The binder covered a largely helical, hydrophobic surface on a regulatory helix-turn-helix LysR family protein from Stella. Leucines, valines and alanines made up much of this surface, with charged residues scattered among them.

Target sequence: MSDMDLRQQLRYRTLAAFRLTVETRSATRAAEVLGITQPAVSQLLAGLERAVGFQLFSRGAGRRLEPTGEARLLLEHVSRVLDAMGGLERLAKSLAGAEGRLEDRPIGTPRAWHQQPAE

Starting minibinder, 75 residues: SEAEEEMREAEELYEEFKEFLSILKDSMVDEAEEIARELIEVARSNPEVRRRLIEFLKRFIKHFRGFMRFLLGRR

In silico complex, binder last:
Amino acid sequence: MSDMDLRQQLRYRTLAAFRLTVETRSATRAAEVLGITQPAVSQLLAGLERAVGFQLFSRGAGRRLEPTGEARLLLEHVSRVLDAMGGLERLAKSLAGAEGRLEDRPIGTPRAWHQQPAE
Amino acid sequence: SEAEEEMREAEELYEEFKEFLSILKDSMVDEAEEIARELIEVARSNPEVRRRLIEFLKRFIKHFRGFMRFLLGRR
């Protein structure tokens, strides 16, 4: 897999969609949380599967999505990166309360993380 | 001085943080870069902000390096 293919599929939204799909066992529910369509979630996950070279989900008993063993390992890394990104938001938020300065947008929240209306 | 050394460290970590953010490529990441840049400027005169920013940058970089090693090691 080329470095360019990996970079094209490692978007923040793709990683968020992956984590939400594992947590909910449902691409439909992940789509609802993200405010995008279920086909868009499926497309993001398919791209991630191509980039990493293994399947992320299979169908278990009762037709629910089941994370594969590889997906569970990937999730641990994804969660650490996404949770660390959340730390930046928390730091900025604590300073907004003490310093008063990121006032042109939701306090302590990066604009991209909150200010994604149906654009 | 200790403050100058800490700011030099924070600036070096910030440059590495930007390199990793360029891999993630979307508009949410652009906002994260801008916020970190603004925090660098506050850190010049605020030791508590400086310390907390260094802690954040070190943690993010550690986890992102682990993530990339996992991904590249499976090719």
């Amino acid at each position: 897999m080329s470095d360019m293919d990996l970079r094209q599929q490692l978007r923040y939204r793709t990683l968020a969609a992956f984590r939400l799909t594992v947590e909910t066992r449902s691409a439909t529910r992940a789509a609802e949380v993200l405010g995008i369509t279920q086909p868009a979630v499926s497309q993001l996950l398919a791209g991630l599967e191509r980039a990493v070279g293994f399947q992320l989900f299979s169908r278990g008993a009762g037709r629910r999505l089941e994370p594969t063993g590889e997906a569970r390992l990937l999730l641990e890394h994804v969660s650490r990166v996404l949770d660390a990104m959340g730390g930046l938001e928390r730091l900025a938020k604590s300073l907004a309360g003490a310093e008063g300065r990121l006032e042109d947008r939701p306090i302590g929240t990066p604009r991209a993380w909150h200010q994604q209306p149906a654009e | 001085s200790e403050a100058e050394e800490e700011m030099r460290e924070a600036e070096e970590l910030y440059e590495e943080f930007k390199e990793f953010l360029s891999i993630l490529k979307d508009s949410m990441v652009d906002e994260a870069e801008e916020i970190a840049r603004e925090l660098i400027e506050v850190a010049r005169s605020n030791p508590e902000v400086r310390r907390r920013l260094i802690e954040f940058l070190k943690r993010f970089i550690k986890h992102f390096r682990g993530f990339m090693r996992f991904l590249l090691g499976r090719r």

The binder's third helix lay along the target from Leu73 to Leu95, with its tip near target Leu6 and Leu10. Its second helix met target Leu88 and Leu91, while the end of its first helix and the following loop lay against target Tyr12. Every structure here was predicted, and every verdict on binding was calculated from those models rather than measured.

## Trial 1: A10I

The calculation favored A10I over the starting design, making it the running best. Neither alanine nor isoleucine at this first-helix position kept contact with the target, so the interface did not explain the gain.

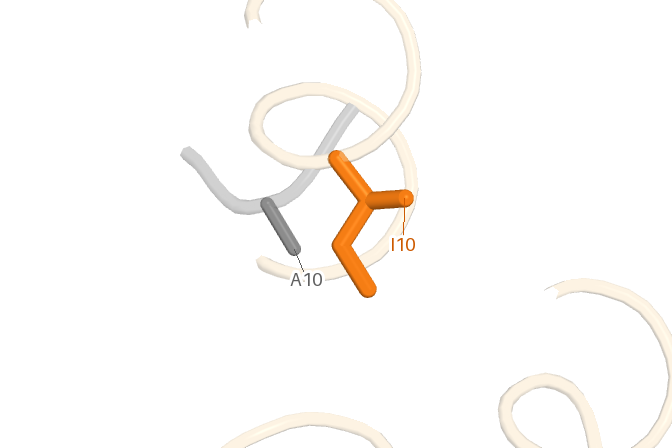
A10I, with the old side chain gray and the new one orange; target residues, blue in close-ups, are too distant to appear here. Dashes in these pictures mark polar contacts in a single prediction; the description keeps to bonds found in a majority of the models.

## Trial 2: R75Q

R75Q made no appreciable difference to the calculation and was not kept. The binder's terminal arginine had only grazed target Met1 and Leu6, and glutamine still brushed Met1, suggesting that the charge contributed little.

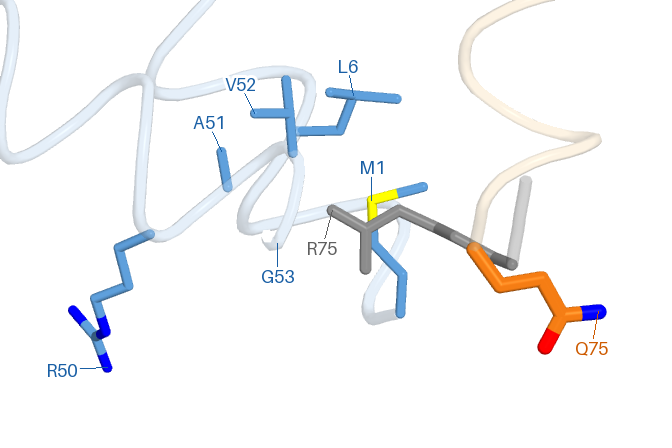
R75Q beside target Met1, Leu6 and Val52.

## Trial 3: S27I, V29M, I35L

Together, S27I, V29M and I35L were neither favored nor disfavored, and the running best stood. In the second helix, position 27 stayed clear of the target, while Met29 rested on target Tyr12 and Met85, which valine had hardly reached. Leu35 kept target Leu88 and exchanged Trp113 for Ala92. This reshuffling of hydrophobic contacts brought no net benefit.

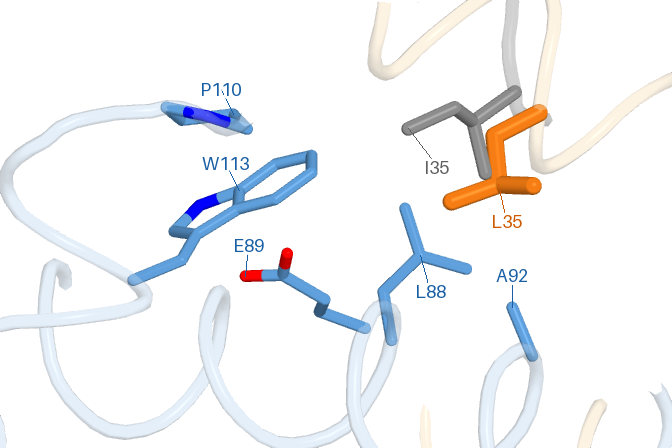
I35L near target Leu88, Ala92 and Trp113.

## Trial 4: D26Y, I35V, L53E

The combination of D26Y, I35V and L53E was strongly disfavored. In the binder's loop, Asp26 had lain against target Tyr12 and hydrogen-bonded to the Arg13 backbone; tyrosine met Met85 instead. Val35 traded target Leu88 and Trp113 for Ala92, and Glu53 brought a charge close to target Leu91. Poorer packing and a carboxylate in oily surroundings were plausible costs, but no mutation was isolated.

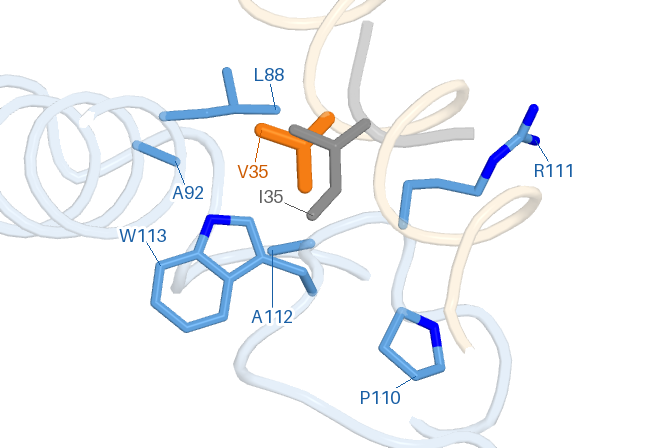
I35V near target Leu88, Ala92 and Trp113.

## Trial 5: M28I, A32M, M68E

M28I, A32M and M68E were disfavored as a set. The second helix actually gained contacts: Ile28 kept target Tyr12 and added Met85 and Gly108, while Met32 left target Trp113 for Met85, Leu88 and Ile107. However, Glu68 lost methionine's packing against target Leu10, and binder Asp26 lost its hydrogen bond to target Arg13. Replacing a hydrophobic contact with a charge may have outweighed the additions.

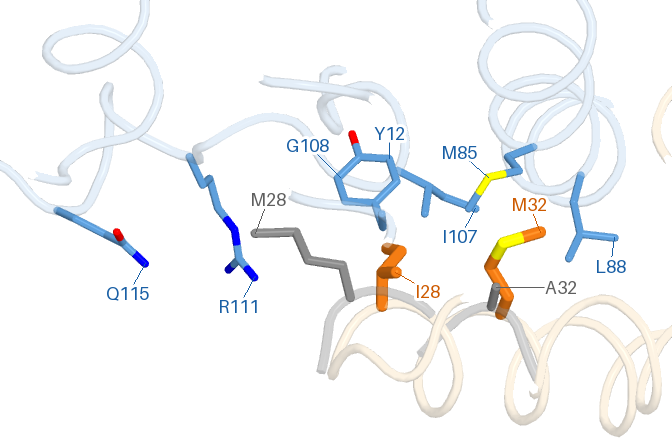
M28I and A32M with target Tyr12, Met85, Leu88 and Ile107.

## Trial 6: F64N

F64N alone was strongly disfavored by the calculation. Both side chains touched target Val81 from the third helix, but an amide offers less nonpolar surface than a phenyl ring and is costly to bury without hydrogen-bond partners. That probably explained the loss, which a new hydrogen bond from binder Arg75 to the target's Met1 backbone did not offset.

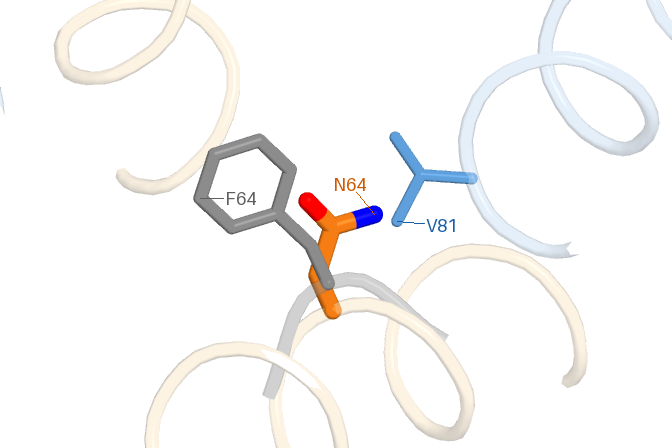
F64N against target Val81.

## Trial 7: E31Y, F64G, R75M

With E31Y, F64G and R75M, the design was heavily disfavored. Tyr31 gained packing against target Ile107 and Trp113, and Met75 against target Leu6. Glycine, however, abandoned target Val81, and binder Met68 lost target Leu10. Given the previous trial, removing Phe64 was the likeliest cause, particularly as glycine also tends to destabilize helices.

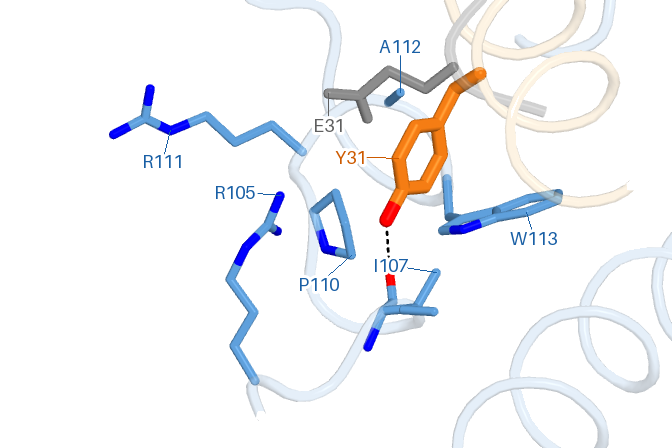
E31Y among target Ile107, Arg111 and Trp113.

## Trial 8: E31K, F56A, F67L

E31K, F56A and F67L were favored and joined A10I in the running best. Lys31 made no lasting target contact. In the third helix, Ala56 kept target Leu88 but lost Gly87, and Leu67 kept target His77 and Val81 but lost Leu10, Leu15 and Val78. Meanwhile, binder Phe17, Leu71 and Leu72 gained contacts with target Leu88, Val52 and Leu6, respectively. Smaller side chains may have let the helices settle more evenly, although the credit belonged to the whole set.

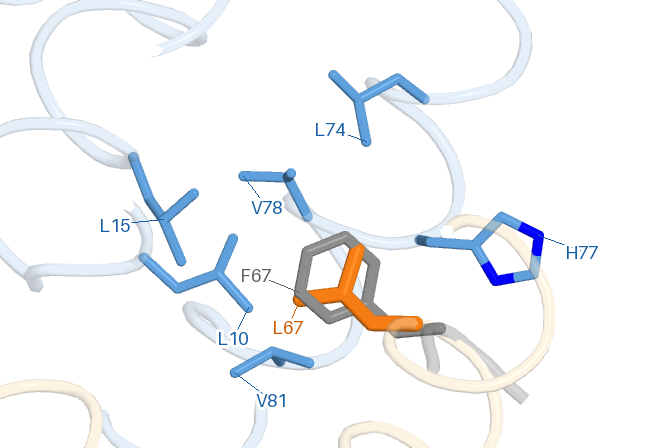
F67L with target Leu10, Leu15, His77, Val78 and Val81.

## Trial 9: D26E, I35Y, H63W

Against the new running best, D26E, I35Y and H63W were disfavored. Glu26 stayed on target Tyr12 but lost aspartate's salt bridge and backbone hydrogen bond with Arg13. Tyr35 met target Ala92 in place of Leu88 and Glu89, while Trp63 retained histidine's partners, target Arg80 and Val81. Either the lost contacts or the added bulk could have been responsible.

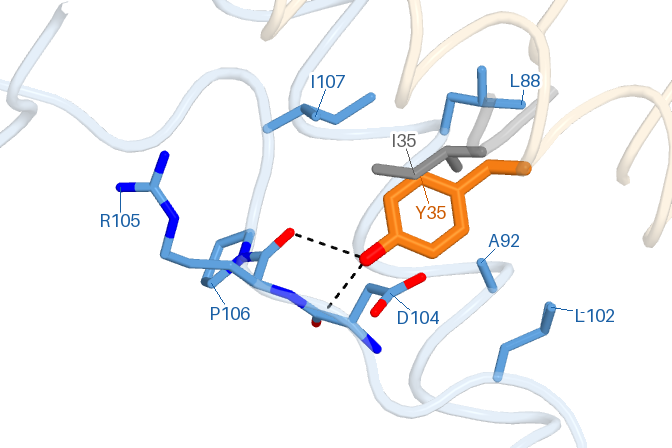
I35Y near target Leu88, Ala92 and Ile107.

## Trial 10: E5R, K25S, R75Q

E5R, K25S and R75Q left the calculation essentially unmoved and were not carried forward. Neither Arg5 nor Ser25 engaged the target, and Gln75 preserved the hydrogen bond to the target's Met1 backbone. Binder Asp26 lost its packing on target Tyr12 and its hydrogen bond to Arg13, perhaps balanced by binder Met28, Leu39 and Leu53 settling against target Met85, Leu95 and Leu91.

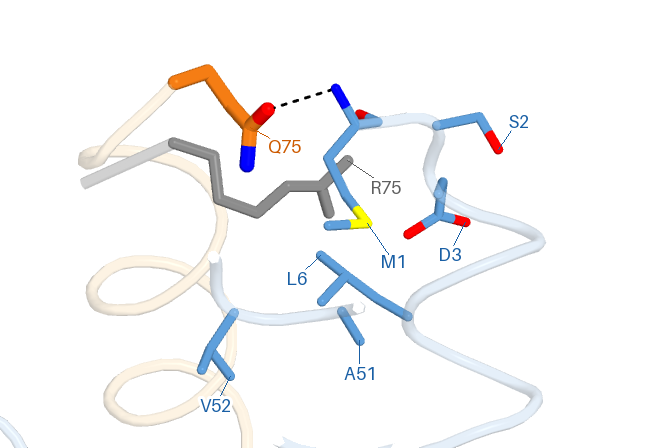
R75Q beside target Met1, Ser2 and Leu6.

## Trial 11: R74N

The calculation was indifferent to R74N, so arginine stayed. At the end of the third helix, a salt bridge with target Glu70 gave way to glancing contacts with Val52 and Phe54. Peripheral salt bridges often add little because water competes for both charges, which may have applied here.

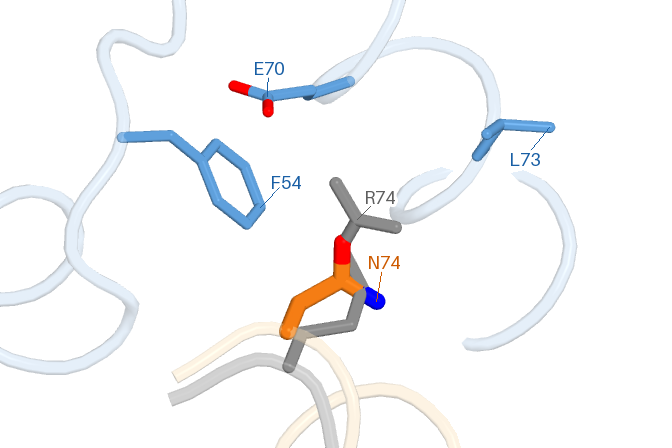
R74N with target Phe54, Glu70 and Leu73.

## Trial 12: K31R, L71E, R75S

The mutations K31R, L71E and R75S were disfavored. Arg31 hydrogen-bonded to the backbone of target Glu103 but approached the like charge of Arg105, and Ser75 touched target Met1 without arginine's hydrogen bond. Leu71 had nestled among target Leu6, Leu10, Val52 and Leu74, whereas glutamate retained only Leu6 and Val52. A charge in that hydrophobic cluster was a likely liability.

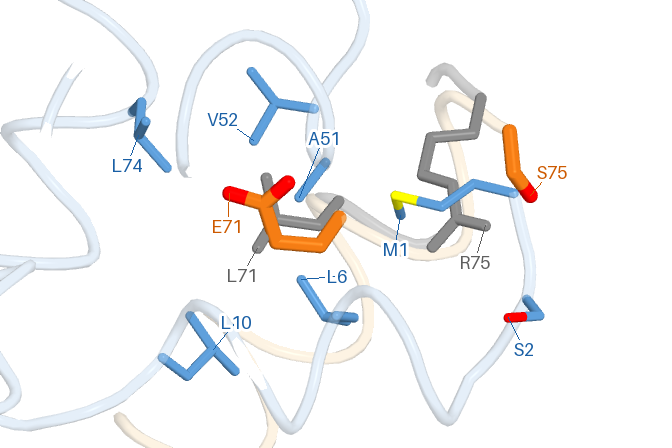
L71E and R75S with target Met1, Leu6, Leu10, Val52 and Leu74.

## Trial 13: M28K, A32I, R75Q

M28K, A32I and R75Q were favored by the calculation, and all entered the running best. Lys28 lay against target Tyr12 as methionine had, now joined by binder Val29. Where Ala32 had scarcely reached target Met85, isoleucine packed against Met85 and Glu89. Binder Gln75 and Asp26 lost hydrogen bonds to the target backbone, so improved packing was a plausible, though unisolated, source of the gain.

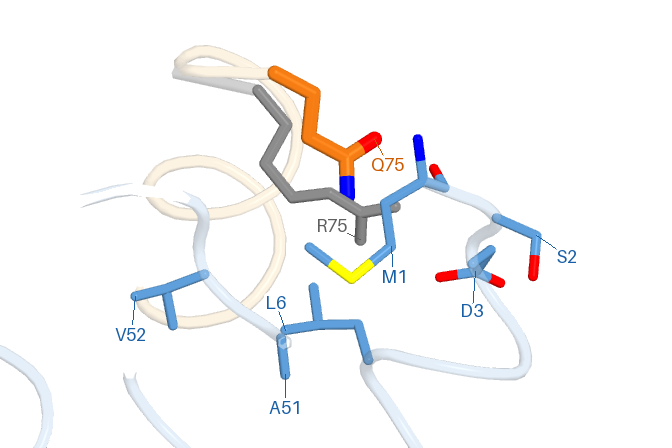
R75Q near target Met1, Ser2, Asp3 and Leu6.

## Trial 14: V29L, L53G, R74V

Combining V29L, L53G and R74V gave a disfavored design. Leu29 kept target Tyr12, and Val74 kept target Phe54 while losing the Glu70 salt bridge, which had seemed dispensable earlier. Gly53 still skimmed target Leu91 but no longer Leu88. Contacts elsewhere shifted both ways and offered no clear explanation; glycine may have weakened the third helix.

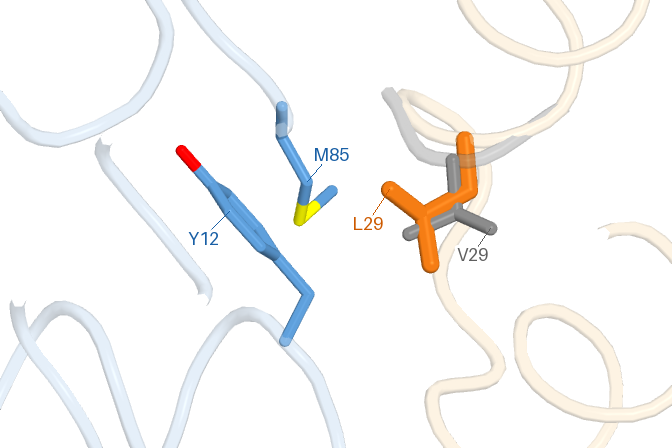
V29L beside target Tyr12 and Met85.

## Trial 15: L57Y

L57Y came out about level with the running best and was not adopted. Leucine at this third-helix position had made no lasting target contact, and tyrosine only brushed target Leu88. Binder Leu21 gained packing against target Met85, without evident benefit.

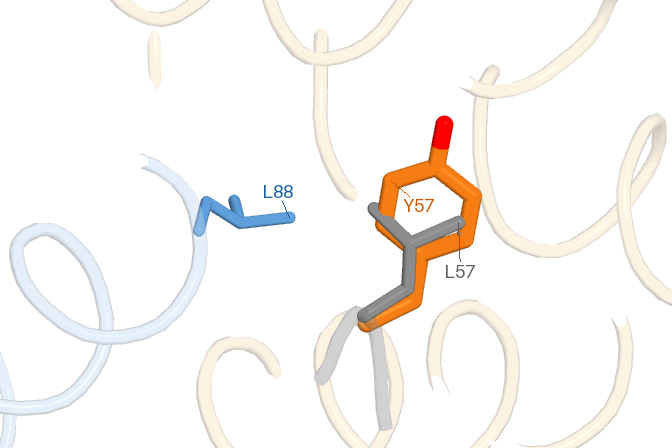
L57Y near target Leu88.

## Trial 16: K28A, L39K, L72I

Taken together, K28A, L39K and L72I were disfavored. Ala28 lost target Tyr12, and Ile72 gave up target Leu6 for a faint contact with Asp3. Lys39 kept target Ala92 but moved from Leu91 to Leu95, bringing a charge to a nonpolar patch. Each change could have contributed.

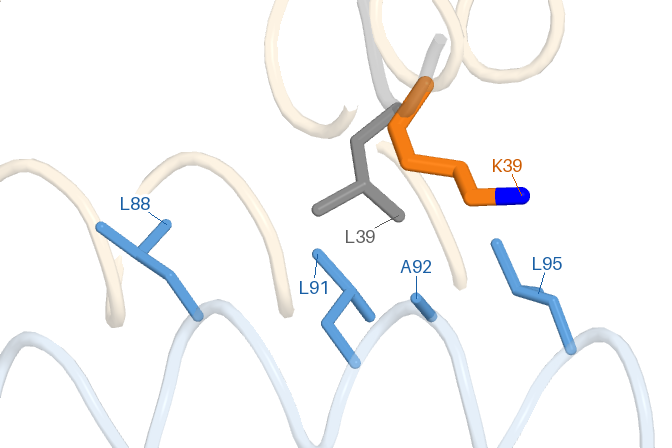
L39K facing target Leu88, Leu91, Ala92 and Leu95.

## Trial 17: L39D, L57I, R59Y

A design carrying L39D, L57I and R59Y was disfavored by the calculation. Ile57 grazed target Leu88 and Tyr59 packed more closely against target Ala84, but Asp39 left target Leu91 and Ala92 for Leu95. Opposite charges at position 39 had now both appeared in disfavored sets, suggesting a preference for a hydrophobic side chain.

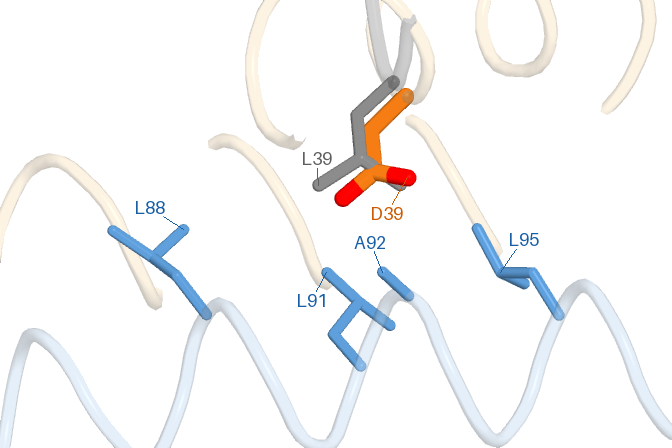
L39D beside target Leu88, Leu91, Ala92 and Leu95.

## The final design

The overall best came from trial 13 and carried A10I, M28K, E31K, A32I, F56A, F67L and R75Q. The calculation strongly favored it over the start, and its interface was predicted with confidence.

Final sequence: SEAEEEMREIEELYEEFKEFLSILKDSKVDKIEEIARELIEVARSNPEVRRRLIEALKRFIKHFRGLMRFLLGRQ

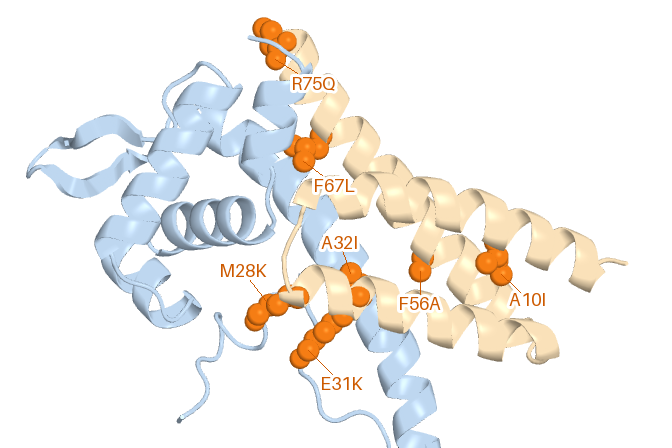
The final complex, with the target pale blue, the binder pale orange and side chains that differ from the start as orange spheres.

The predictions favored a binder that laid a hydrophobic helical face along this target. The clearest preference was for binder Phe64 against target Val81. Binder Phe60, Leu67 and Phe70 extended that face, and combined mutations supported nonpolar side chains at 68 and 71, near target Leu10, and at 39, near target Leu91. Bigger was not always better: the smaller Ala56 and Leu67 belonged to a favored set, as did the larger Ile32 against target Met85. Target Tyr12 was held by a backbone hydrogen bond from binder Leu24 and by packing from Asp26, Lys28 and Val29.

The predictions argued against a small or polar residue at binder position 64 and, less directly, against charges at 39, 53, 68 and 71 or glycine within the third helix. They tolerated neutral polar replacements for the arginines at 74 and 75.